The target is a methyltransferase type 11 domain-containing protein from Thermoproteaceae.

Target sequence: MEIEIFSSRSAWFYNILVSLKLFQWAYGLAYRRISKLAPPGSRVLEIGPGVGELLKILDKGGYAAVGLDISPPMLKYAQRRAPGVSVAGASFKAPLRDGAFDAAVALFTLHHWGDHEPSVHEIWRLLKPGGYFIAVEVDLHRMPLVGSHGCTEECMKRVLGMKFAVTIERPFPLLVAVARKTQ

Starting minibinder: MVVIESYVEGENGDYRVYIFRDDEDDDDGYDVLVSRGEDEDDSYLMAFRARLDETVDSILEKVRRFLKDLLDD

Here is the predicted structure of the unmutated complex.
Amino acid sequence: MEIEIFSSRSAWFYNILVSLKLFQWAYGLAYRRISKLAPPGSRVLEIGPGVGELLKILDKGGYAAVGLDISPPMLKYAQRRAPGVSVAGASFKAPLRDGAFDAAVALFTLHHWGDHEPSVHEIWRLLKPGGYFIAVEVDLHRMPLVGSHGCTEECMKRVLGMKFAVTIERPFPLLVAVARKTQ
Amino acid sequence: MVVIESYVEGENGDYRVYIFRDDEDDDDGYDVLVSRGEDEDDSYLMAFRARLDETVDSILEKVRRFLKDLLDD
Repeated sequence: MEIEIFSSRSAWFYNILVSLKLFQWAYGLAYRRISKLAPPGSRVLEIGPGVGELLKILDKGGYAAVGLDISPPMLKYAQRRAPGVSVAGASFKAPLRDGAFDAAVALFTLHHWGDHEPSVHEIWRLLKPGGYFIAVEVDLHRMPLVGSHGCTEECMKRVLGMKFAVTIERPFPLLVAVARKTQ
Repeated sequence: MVVIESYVEGENGDYRVYIFRDDEDDDDGYDVLVSRGEDEDDSYLMAFRARLDETVDSILEKVRRFLKDLLDD
């Protein structure tokens, strides 16, 4: 049902100013964590990069950015791309080598994964030992109106804790999970 | 729109490489799309941007590196 072309109803109300401010801040939170955990030059995977704003930020920061997109852009969208490399694939089955990445990041995407276990295992496979996965979600406890588009702290701990050592930060109204692949 | 089609050998067979530029695109680069060799369709496996001053050979060498170091097809 929630198809997109992106229903014009949904777009209007999910709207514009609130979304832009929240996304901009979320990009900054994610980037700040990556910059503390991985040196410039590191290869960073973004799962579900959308229009590529975080990929642009990563590139400016000197990172080798790679985006994984299940619905790769048609030719007309290629002109709006972020720098770095775009790869077509699902979070649970990516055509990418084991241990190819120093860090991975996903913003507002966990609710799209269905059964989380395959995606968590895949992200774990793609990271080098000692690498980090950063996930940013709207905190469903503090913003219940987002419904299925958010996650609780307990959800993130359970999901990511399957393969990672997880620390959760709670910058209102978001949750930031910092998940480390232990060797 | 400029379109160049080439092929690059990878570990698991040939890959098709399209190098193109849309006329309304005023930034200074080409789009590079990589797909599996004999499949046509409107999707791709990998995409990136190349500078206008890069040669076709340089772009194809980048593709070979990505296939070797990044992709597990």

All structures here are modelled, so every effect on binding is a prediction, not a measurement.

The first variant combines D42E, Y44V and D69R, and the modelled interface deteriorates. On the binder's helix, D69 only grazes target R97, whereas R69 sits near target R43, where like charges probably repel. Loop residue 44 remains at the fringe, and residue 42 has no lasting contact either way.

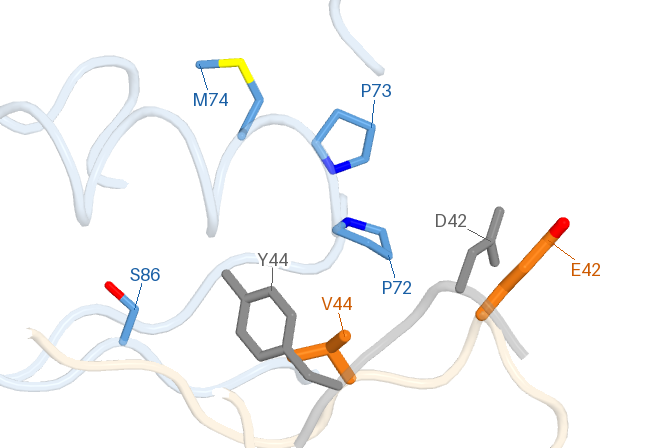
Y44V and D42E near target P72, P73, M74 and S86, with old side chains gray, new ones orange and target residues blue. Dashes in these pictures mark polar contacts in a single prediction; some don't hold up in repeat predictions, and the text doesn't count them.

With L45Y, K68Y and D72E, the modelled interface deteriorates sharply. Y45, on the binder's fourth strand, keeps the backbone hydrogen bond to target A88 and the packing against P95, while Y68 still bonds to target R97. The clearest change is in the binder's tail: E72 bonds to R97 but gives up D72's backbone bond to target P95 and its packing against L96 and R97. That may be the costly edit.

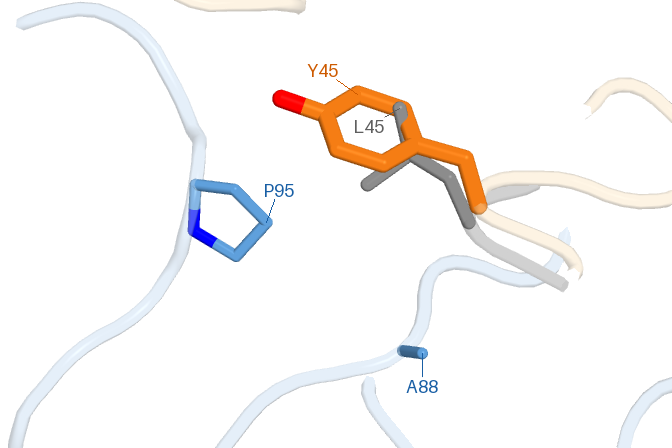
L45Y beside target A88 and P95.

Next come L45F, L67M and L70Y, and again the modelled interface deteriorates. F45 loses contact with target P95, and M67 drops the hydrogen bond to target R97. Binder L70 nestles among target R43, V66, L96 and F101; the bulkier tyrosine retains all but L96. Binder F66 gains hydrophobic contacts, but these apparently cannot offset the losses, which include binder E11's salt bridge to R97.

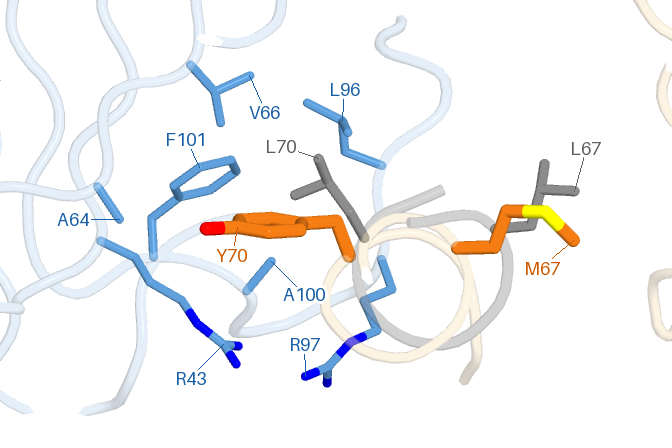
L70Y and L67M with target R43, V66, L96, R97 and F101.

The modelled interface deteriorates under D31W, Y44L and D72Y. On the binder's third strand, W31 lies against target Q79 and R80, where aspartate scarcely reached Q79. L44 meets target L75, and Y72 preserves D72's main contacts without placing a negative charge near target D98. These changes look helpful, so the contacts do not explain the result.

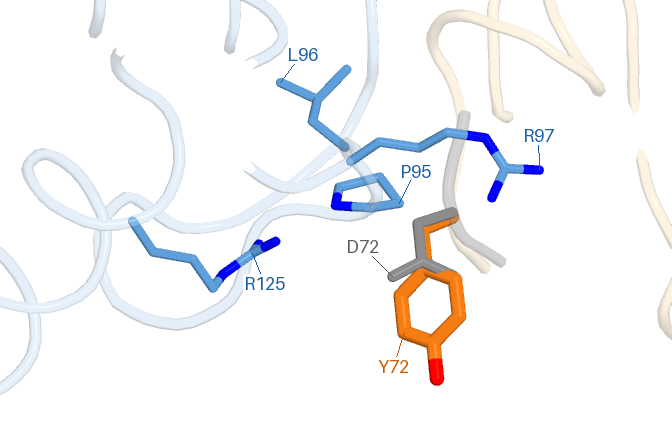
D72Y among target P95, L96, R97 and R125.

E11Y, E24A and L71E follow. The modelled interface deteriorates severely, and the binder can no longer be placed reliably. In the incumbent, E11 pairs with target R97, L71 covers target V87, and E24 makes no persistent contact. Removing a salt bridge and bringing a charge to a hydrophobic spot are both plausible causes.

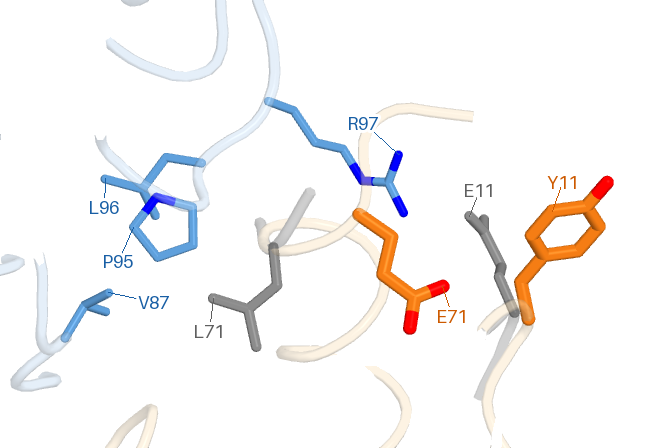
L71E and E11Y, overlaid on the incumbent's pose, near target V87, P95, L96 and R97.

When D27E, Y44F and L70I are combined, the modelled interface deteriorates. Binder residue 27 stays clear of the target, and F44 remains marginal. I70 keeps the backbone bond to target R97 and still touches R43, but loses V66, L96 and F101. Isoleucine branches closer to the backbone than leucine, which probably shortens its reach into this hydrophobic patch.

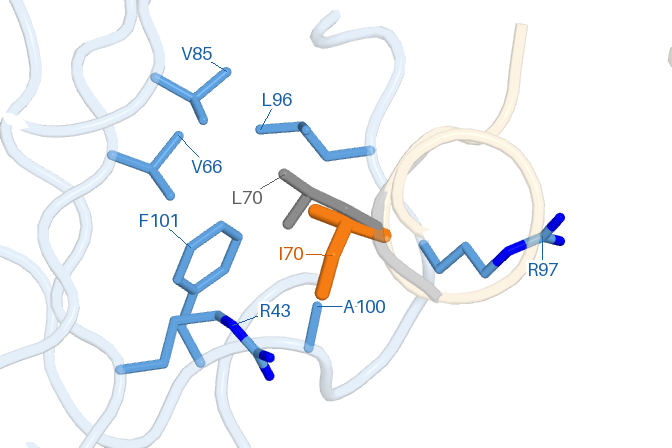
L70I facing target R43, V66, L96, R97 and F101.

D22A, F48Q and L67E make the modelled interface deteriorate markedly. Binder A22 only brushes target R80. Q48 still meets target V85, but offers a polar amide where an aromatic ring lay. E67 loses the hydrogen bond to target R97, while binder L70 and L71 shed hydrophobic contacts. Polar replacements at 48 and 67 may unsettle the way strand and helix sit together.

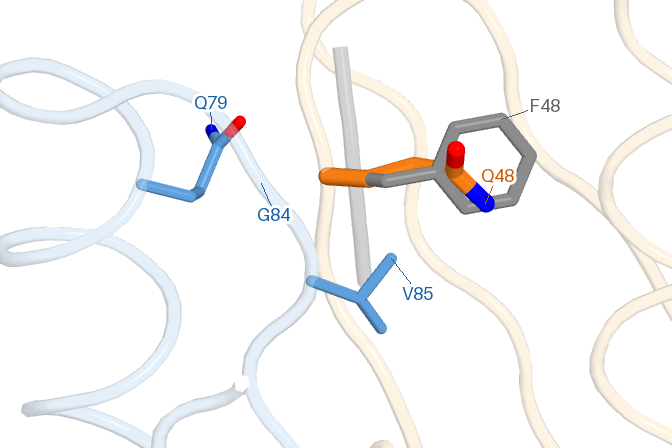
F48Q beside target Q79, G84 and V85.

For F20K, L67F and D69E, the modelled interface deteriorates. E69 gains a salt bridge with target R43, F67 preserves the bond to target R97, and neither residue at binder position 20 engages the target steadily. Binder L70 slips off target L96, but the contacts offer no convincing explanation.

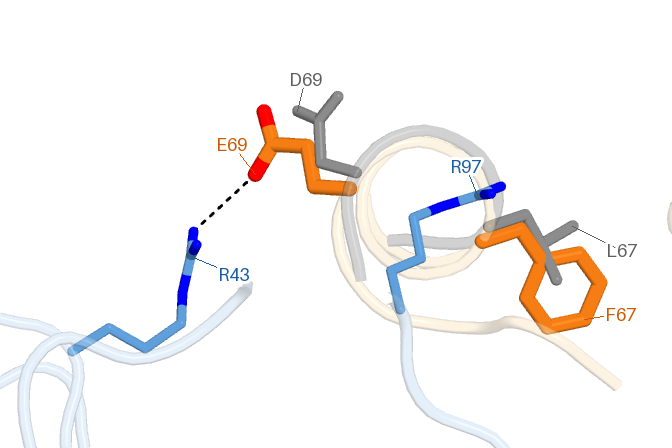
D69E and L67F with target R43 and R97.

The variant carrying Y44N, L71P and D72E sees the modelled interface deteriorate greatly, leaving no trustworthy binding arrangement. Binder Y44 was peripheral, but L71 and D72 held the tail against target V87 and P95 through R97. Proline restricts the backbone and could distort this stretch, although D72E has already accompanied another large setback.

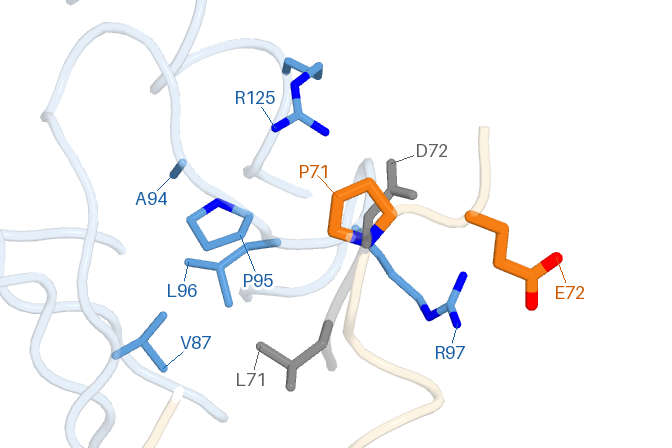
L71P and D72E, superimposed on the incumbent's pose, near target V87, P95, L96 and R97.

With M1G, Y44P and L71I, the modelled interface improves. Binder P44 settles against target P72 and L75, where tyrosine made only glancing contacts, so a compact, rigid ring may suit this spot. I71 maintains the contact with target V87 and the bond to R97, and residue 1 remains uninvolved. Binder L33 also reaches target K76. Binder L70 loses target L96 here too, so that loss is evidently tolerable. No edit can be credited alone, and all three pass into the new incumbent.

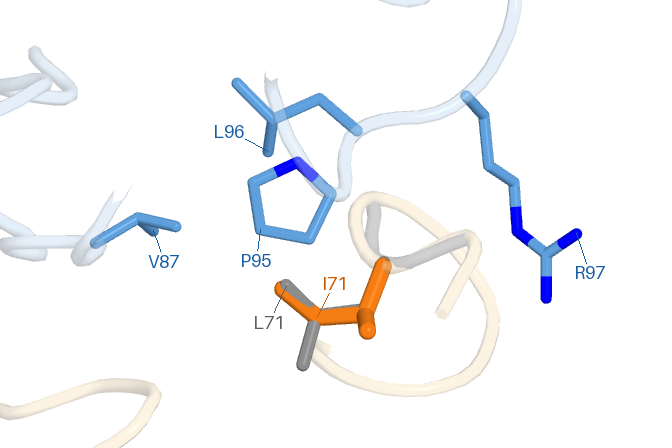
L71I alongside target V87, P95, L96 and R97.

A47V, R49Y and D69N are added to that design, and the modelled interface deteriorates. On the binder's fourth strand, V47 keeps the backbone bond to target S86 but loses alanine's contact with Q79. Y49 likewise leaves Q79, moving to target R80 and R81, while N69 stays marginal. The L33 and P44 contacts with target K76 and L75 vanish, as does the E11 salt bridge, suggesting a less snug fit.

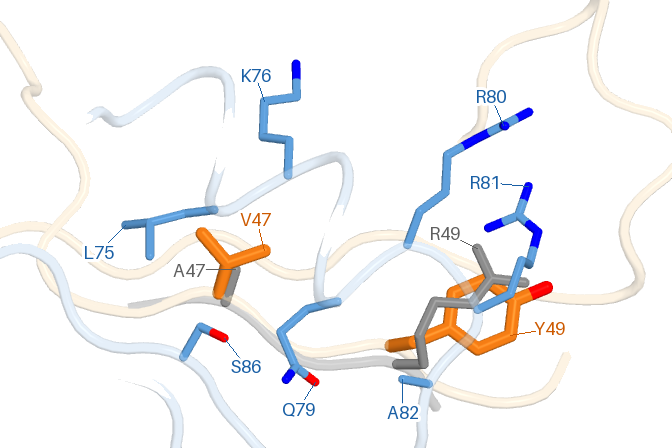
A47V and R49Y near target L75, K76, Q79, R80, R81 and S86.

After E11D, F20I and R49F, the modelled interface deteriorates drastically, and the binder's position becomes uncertain. Aspartate may be too short to reproduce E11's pairing with target R97, and phenylalanine replaces the flexible arginine that rested on target Q79. Binder F20 had no stable target contact, and the cause remains unresolved.

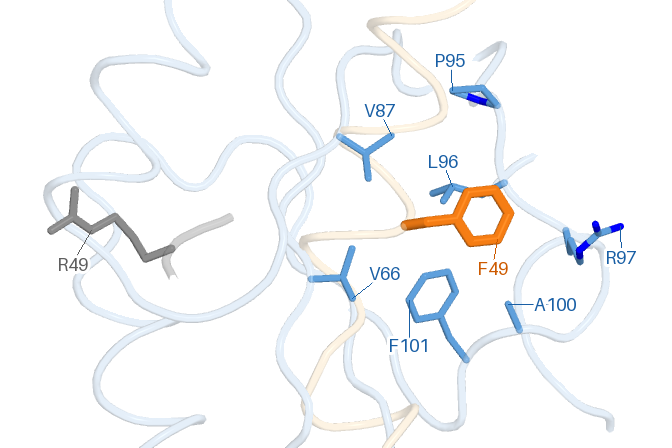
R49F, laid onto the incumbent's pose, with target V66, V87, P95, L96, R97 and F101.

The combination of F20E, A47V and D72R comes next, and the modelled interface improves. On the binder's second strand, previously idle position 20 now forms a salt bridge with target K76. V47 trades target Q79 for L75 and K76, contacts it lacked in its earlier variant, so its value seems to depend on context. R72 keeps the backbone bond to target P95 and lays its long side chain along P95, L96 and R125. This removes the like-charge pairing with target D98 but creates one with R125. Binder D69 also pairs with target R43, while L67 loses its bond to R97. All three edits join the incumbent.

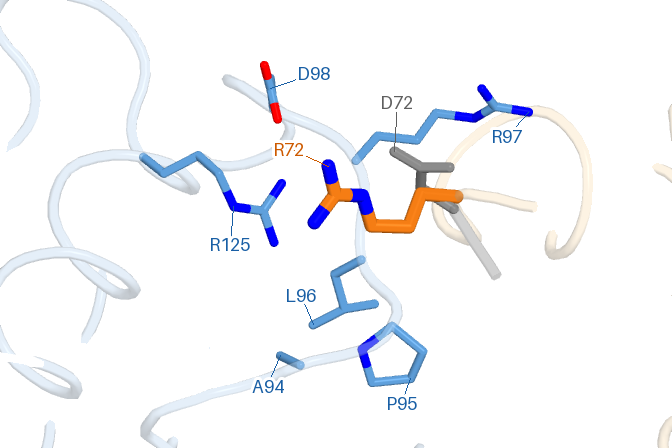
D72R among target P95, L96, R97, D98 and R125.

D22N, S43N and D53S leave the modelled interface essentially unchanged. Binder N43 touches target P72 as serine did, N22 skims target R80 and R81, and residue 53 stays uninvolved. The salt bridge between binder E20 and target K76 disappears, hinting that it is not essential. The incumbent stays.

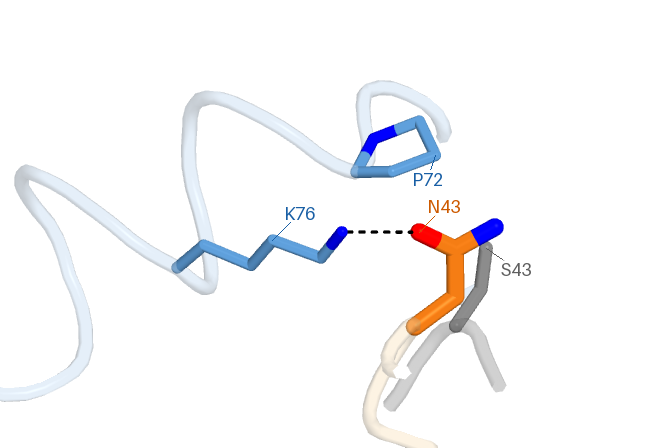
S43N next to target P72 and K76.

With E54D, D69E and D73N, the modelled interface holds about level. Binder positions 54 and 73 make no lasting target contact, and either acid at 69 pairs with target R43. This suggests that D69E was not the main problem in its earlier variant. These edits are not kept.

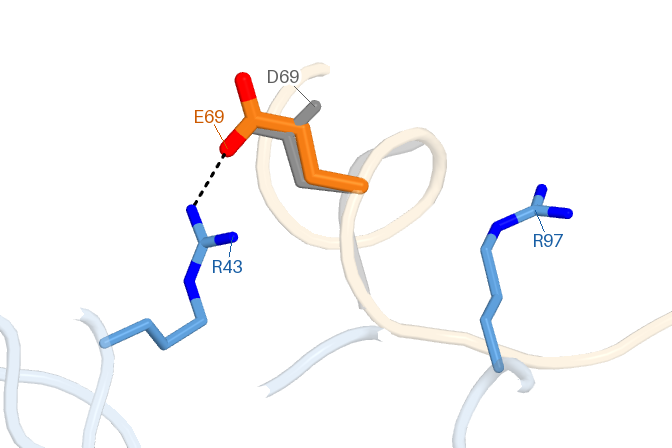
D69E with target R43 and R97.

The best design overall carries M1G, F20E, Y44P, A47V, L71I and D72R. Its interface is confidently predicted and improves on the starting model.

Final minibinder: GVVIESYVEGENGDYRVYIERDDEDDDDGYDVLVSRGEDEDDSPLMVFRARLDETVDSILEKVRRFLKDLIRD

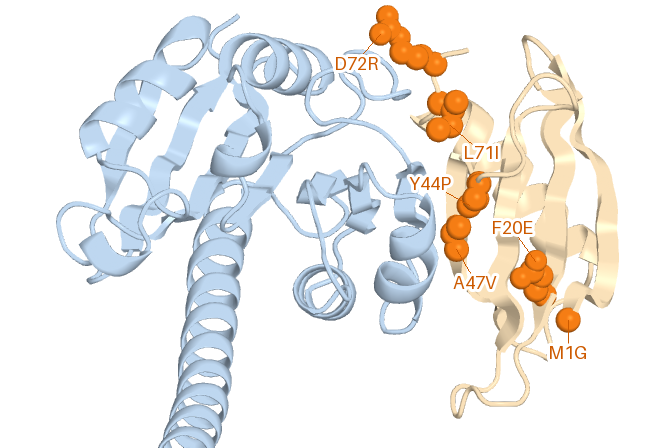
The final complex, with the target pale blue, the binder pale orange and side chains that differ from the start as orange spheres.

The predictions favor a binder held in two main places. One is a strand whose residues 45 and 47 bond through the backbone to target A88 and S86, with hydrophobic L45, M46 and F48 covering target P95, V87 and V85. The other is the helix end and tail, where the backbone at 68 and 70 to 72 engages target R97 and P95. Here the models prefer leucine at 70 against target V66 and F101, and leucine or isoleucine at 71 against V87. Arginine fits at 72 despite nearby target R125.

Around these anchors, the favored design puts proline at 44 and valine at 47 against the target helix bearing P72, L75 and K76, and keeps R49 along Q79. Acids at binder 20, 31 and 69 complement target K76, R80 and R43. E11 is worth retaining, since both replacements accompany a collapse, although its salt bridge is not among the final contacts.

The predictions disfavor variants with glutamate or proline at 71, glutamate at 72, isoleucine or tyrosine at 70, arginine at 69, aromatics at 45 or 49, and polar residues at 48 and 67. Because every edit arrives with others, these preferences remain inferences about the individual positions.